The target is the single-stranded DNA-binding protein of a Desulfurococcaceae archaeon.

Target sequence: MGLERSRESPGASAVNVLELRPGMENVTVRVKVLSVGKPRVIETKKGTRTISNAVVGDNTGRVEAVLWGERTTSLKEGDVVEISGAWVTEFRGKVQLNIGKSTSIMRLPEDTIQGEIPEKEPTAPPGLQRRFPPRRPGGRSRRGGSYE

Starting minibinder: SDSSEEERFEMLIDEISDILNEKFGISESSEDIELLEFILSNLKYAARRGISRENYEEMLEFFADVLEDFEEEDDSSIAEKLMRALQRLYKYFQ

The predicted pose of the binder on its target:
Amino acid sequence: MGLERSRESPGASAVNVLELRPGMENVTVRVKVLSVGKPRVIETKKGTRTISNAVVGDNTGRVEAVLWGERTTSLKEGDVVEISGAWVTEFRGKVQLNIGKSTSIMRLPEDTIQGEIPEKEPTAPPGLQRRFPPRRPGGRSRRGGSYE
Amino acid sequence: SDSSEEERFEMLIDEISDILNEKFGISESSEDIELLEFILSNLKYAARRGISRENYEEMLEFFADVLEDFEEEDDSSIAEKLMRALQRLYKYFQ
């Protein structure tokens, strides 16, 4: 149950990177930008689309971030930031923090994150792996699964 | 109820994925195909977790733009099926 109203997580202002799980939305993290990948630019008939990757981390671990559109220029290696309104997904076993148009980024003092950033990464729960389309849509069946 | 709508949404995503696999399923490792699959996987998570409409629409527009540019070639009937499925997906949130 995605509780929009009751209690945002108790870590109210921020969630630890290692605690990120696919399906989380409106997430706040405080992280150091460890690397920024080269943006991929896709020229289309309606204009340009961009997407890029970064690696961000805190004292608990690291996670790949996906930067959509204009956000591809929002982070630089070494930045320490608070990212709010992000959402978390999984692709091919990798947990990813998505940063899009509605996501805000606020600079923090560099000493907010100190020391080495662990190489640990958040993991996707095994049950989410079955969300890949296996070619067995249950689509024909009626409600109630008379076919069981 | 809401589970019925989620089922229809997931069926649309699966239909799009099946069309992509039919067209490109054999050892296509291009970055464009991986990007399309990545976006579809992201959209499927969104359906069940209540992602914001703004973020969802951004992903859909990205997918459609990449697909339209990629599909300029001679596979017009498959491209038409994909665009129709995308239009149904857009309508899902209106």

Every structure here is computed, and every statement about binding is a prediction from the modelled interface, not a measurement.

Think of the first substitution, F62→N, as a large downgrade to predicted binding. In the starting design, our reference, F62 on the binder's third helix lies against target I42, R49, T50, I51 and W68. With asparagine there, the binder cannot be placed reliably, presumably because a small polar amide covers this largely hydrophobic patch poorly.

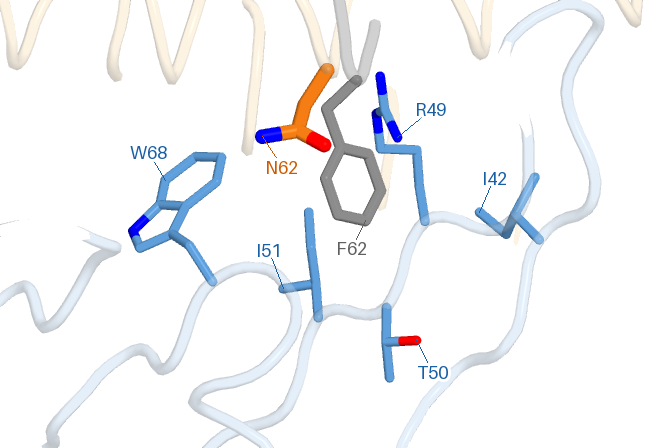
F62→N beside target I42, R49, T50, I51 and W68, with the old side chain gray, the new one orange and the target's residues blue. Each close-up shows one of several predicted models, with close polar atoms joined by dashes; the discussion ignores those that don't recur across predictions.

E61→D/E68→W in the binder's third helix likely makes a better binder than the reference. The shorter aspartate gives up a salt bridge to target R49, and the tryptophan only grazes target K45, much as the glutamate grazed K45 and K46. Elsewhere, binder N55 gains a hydrogen bond to the backbone of target S102. These contacts hardly explain the gain, and neither substitution can take sole credit. Both enter the new reference.

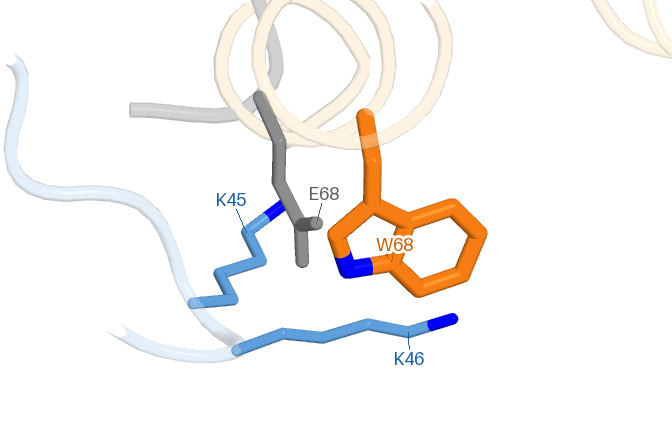
E68→W beside target K45 and K46.

For I51→A, the model expects binding to fall. Binder I51, in the loop before the third helix, rests on target W87, whereas alanine only brushes target E25 and is probably too short to reach the ring. The binder shifts, and its N42 loses contact with target W68 and a hydrogen bond to W87. Isoleucine stays.

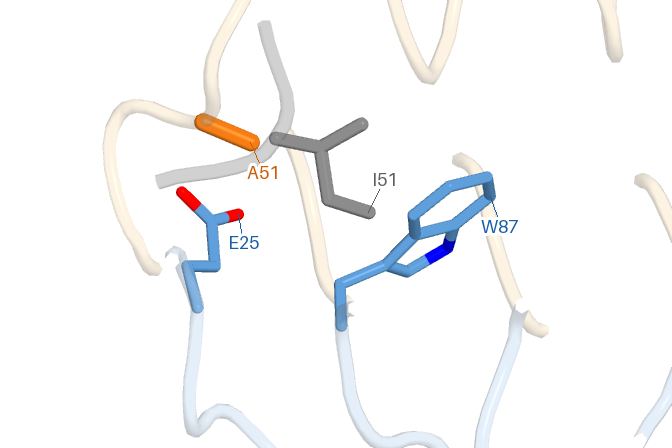
I51→A near target E25 and W87.

Once N55→F/E58→A is made, the binder is predicted to grip far more loosely than the reference does. Both original third-helix residues hydrogen-bond to the backbone of target K101, and N55 also bonds to target S102. Neither new side chain can do this, which may be why no dependable pose emerges, though their effects cannot be separated.

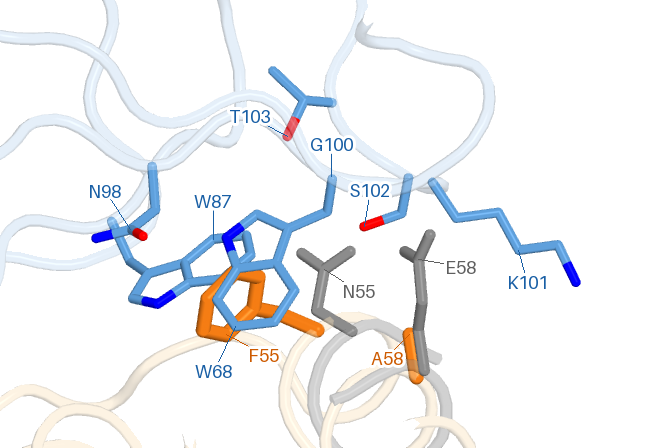
N55→F/E58→A laid onto the earlier design's pose, near target W68, W87, K101 and S102.

Set F62→M against the reference, and the predicted advantage goes to the new design. Methionine keeps the contacts with target R49, I51 and W68 while letting go of I42 and T50. Given the asparagine result, I infer that the site wants a nonpolar side chain, and that a flexible one fits more comfortably than a rigid ring. This design becomes the reference.

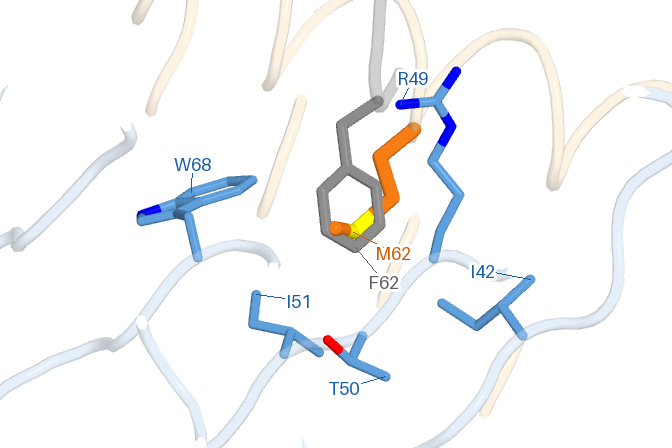
F62→M among target I42, R49, T50, I51 and W68.

Think of G25→V/W68→E as a steep step down in modelled binding. The restored glutamate forms a salt bridge with target K46, where the tryptophan had no lasting contact, but binder E31 loses its backbone hydrogen bond to target R40. Binder position 25 stays off the interface. Valine might strain a loop that needs glycine's flexibility, but either substitution could be responsible, and neither is kept.

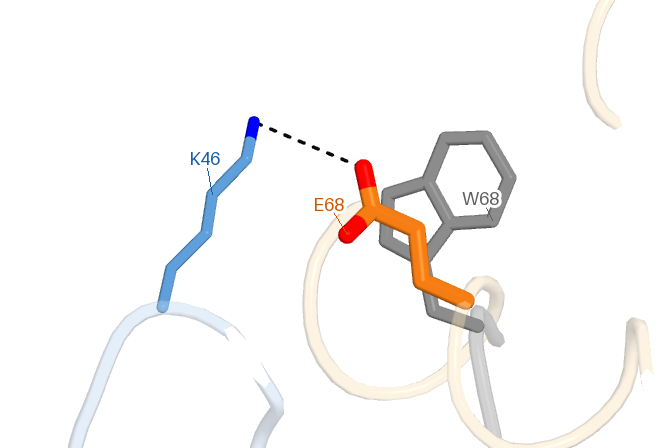
W68→E beside target K46, with the old binder laid onto the new pose.

S41→Y/M59→I likely gives a much poorer binder than the reference. On the second helix, S41 touches target F91, and tyrosine reaches further, to E90 and R130. On the third, isoleucine contacts target W68 and W87 just as methionine does. The pose moves, however, and binder E58 loses its hold on target W68 and the K101 backbone. Either the ring's bulk or isoleucine's branching could be the cause.

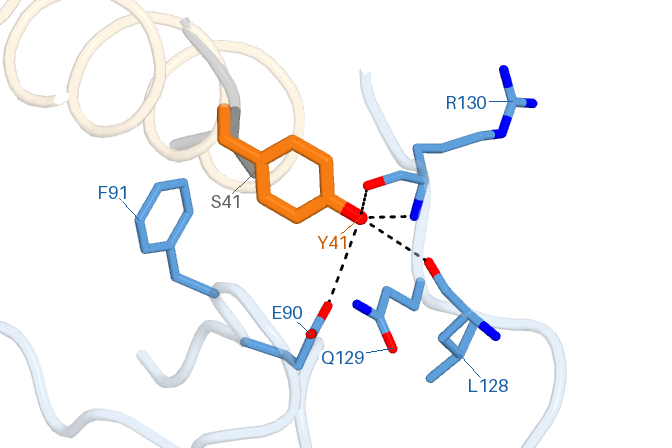
S41→Y near target E90, F91 and R130, with the old binder laid onto the new pose.

For K44→V, the model expects binding to drop sharply. This second-helix lysine has no persistent partner on the target, while valine finds F132. The binder repositions, and its N42 trades hydrogen bonds to target W87 and N98 for bonding to T89, while its S52 loses the bond to target S102. The new hydrophobic contact apparently does not repay those losses.

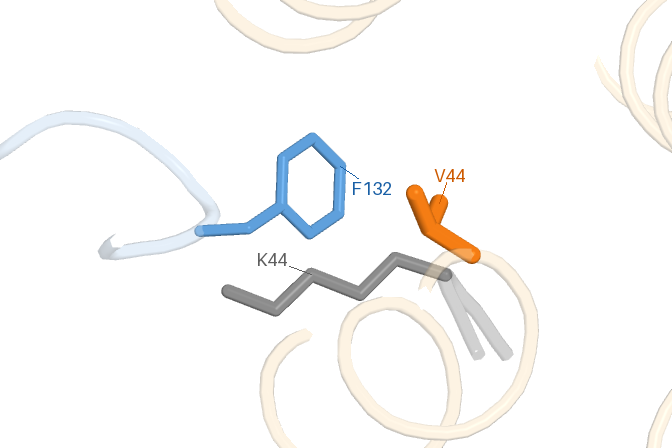
K44→V beside target F132.

With L20→Q in place, the computed grip is far looser than the reference's. Neither residue at this first-helix position holds a target contact, yet the binder moves and its N42 loses the hydrogen bond to target N98. The effect looks indirect: a polar glutamine may disturb how the binder's own helices pack.

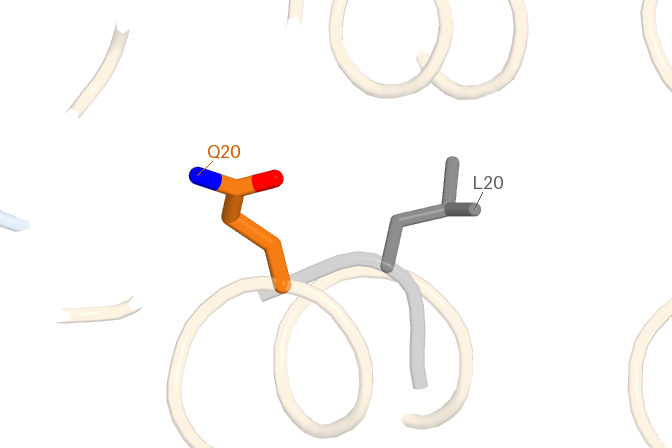
L20→Q with the old binder laid onto the new pose and no target residue close enough to draw.

Between S41→H/E72→D and the reference, predicted binding favors the reference. Histidine keeps target F91 and adds P133, while the shorter acid on the third helix loses a glancing contact with target K45. The binder resettles, picking up target R131 and F132, and its N42 again parts from target N98. I suspect the bulk at 41, but this design does not isolate it.

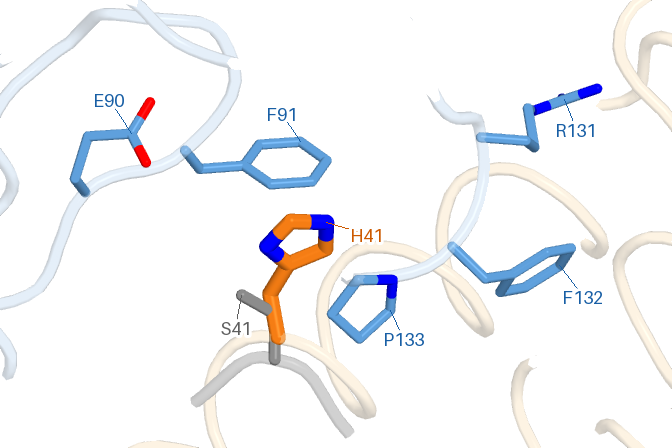
S41→H near target E90, F91, R131, F132 and P133.

Read D14→A/Y45→N as a major downgrade to expected binding. Position 14, on the first helix, has no stable target contact either way. Y45, on the second, covers target P22, G23 and T89 and hydrogen-bonds to the backbone of E90, while asparagine retains only T89. Losing the ring is the more visible explanation, though the alanine may contribute.

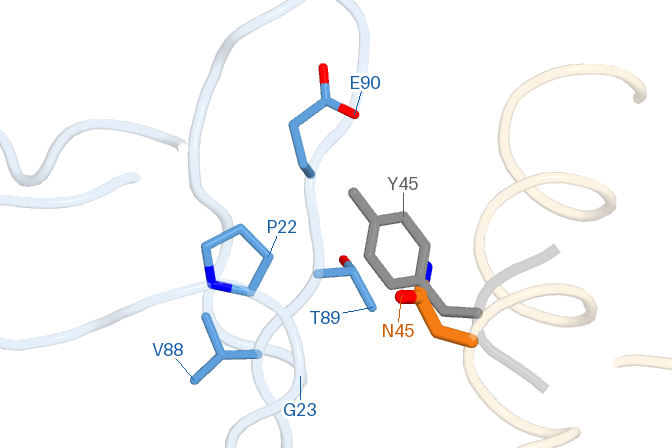
Y45→N near target P22, G23, T89 and E90.

Y45→F alone likely yields a poorer binder than the reference. The ring still lies on target P22, G23 and T89 and touches E90, but it cannot hydrogen-bond to that residue's backbone, and the pose changes. Tyrosine's hydroxyl therefore seems to matter in its own right.

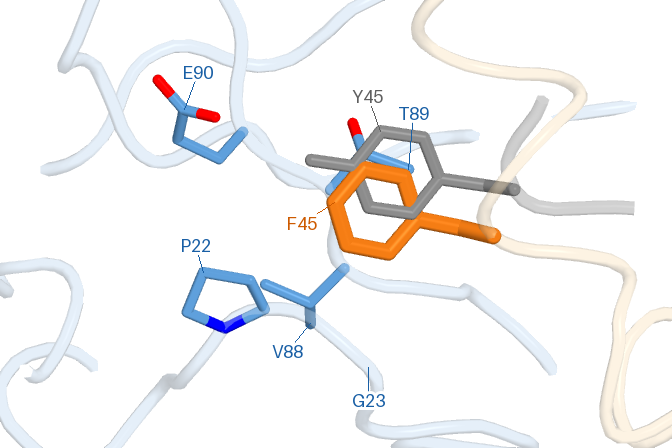
Y45→F near target P22, G23, T89 and E90.

For I51→L, the model expects a large fall in binding. Leucine still meets target W87 and adds E25, but the binder is displaced, its N42 losing the bond to target N98 and its N55 the contact with target G100. Together with the alanine result, this suggests that isoleucine's particular shape counts, beyond its hydrophobicity.

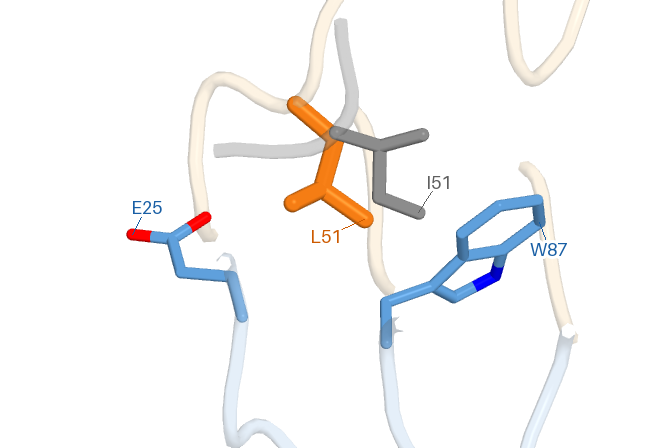
I51→L beside target E25 and W87.

Once E37→L/I51→L is made, the binder is expected to hold on much more weakly than the reference. On the second helix, leucine 37 exchanges a salt bridge with target R92 for contact with F91. Leucine 51 stays on target W87, but binder S52, N55 and M62 lose interactions with target S102, G100 and R49, respectively. Since I51→L is already very costly alone, the share due to E37→L is unclear.

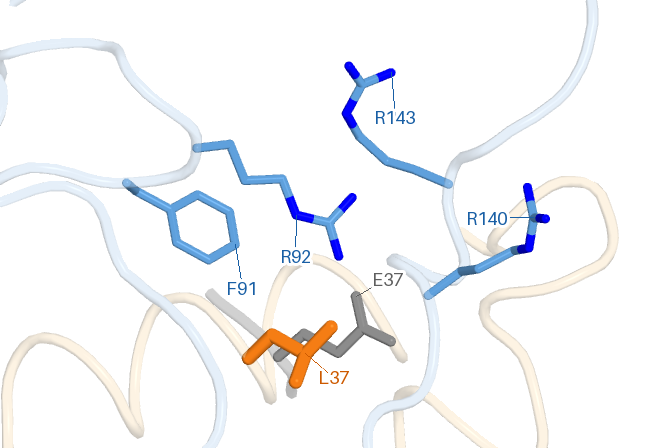
E37→L near target F91, R92, R140 and R143.

S41→R/D61→E versus the reference leaves a wide predicted advantage with the reference. Arginine keeps target F91, reaches L128 and forms a salt bridge with E90, and glutamate restores the bridge to target R49 that aspartate lacks. Yet the pose slips and binder N42 loses its bond to target N98. Added charge pairs seem not to compensate, whichever substitution drives the movement.

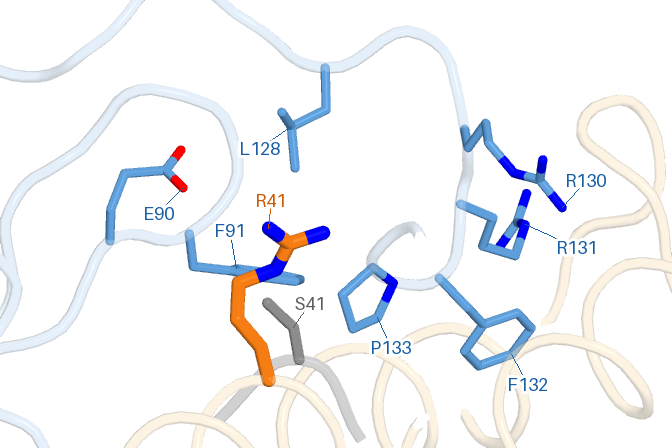
S41→R near target E90, F91, L128 and R130.

The best design overall carries E61→D/F62→M/E68→W. Its interface is modelled with confidence, and it is predicted to bind far better than the start.

Final sequence: SDSSEEERFEMLIDEISDILNEKFGISESSEDIELLEFILSNLKYAARRGISRENYEEMLDMFADVLWDFEEEDDSSIAEKLMRALQRLYKYFQ

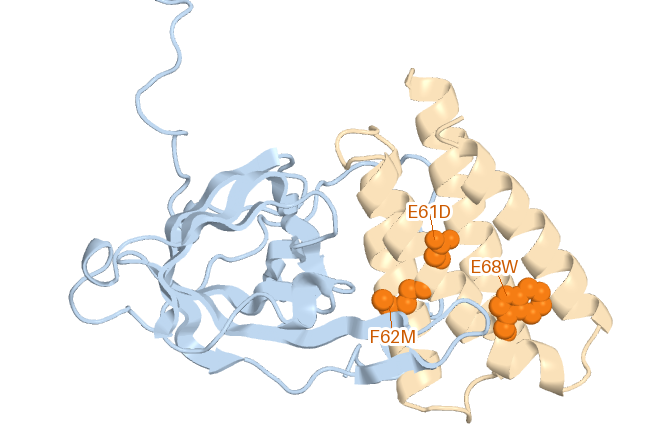
The final complex, with the target pale blue, the binder pale orange and the side chains that differ from the start as orange spheres.

The predictions favor a binder that covers the target's aromatic W68, W87 and F91 with well-fitted nonpolar side chains: F38, I39 and M59, isoleucine rather than alanine or leucine at 51, and methionine over phenylalanine at 62. Around these they favor precise polar contacts, with binder N42 bonding to target W87 and N98, binder Y45 to the target's E90 backbone, and binder S52, N55 and E58 to the target's K101–S102 loop. Binder acids D32, E37 and D65 pair with target R40, R92 and R49. Binder D61 and W68 are favored together, for reasons the contacts leave open.

The predictions disfavor a small polar residue at binder position 62, the loss of tyrosine at 45, and the substitutions tried at L20 and K44, although neither residue steadily touches the target. Every design with a larger residue at 41 also fares worse, though always alongside another substitution. Above all, they disfavor new peripheral contacts that come with a shifted binder and the loss of N42's hydrogen bonds to target W87 or N98.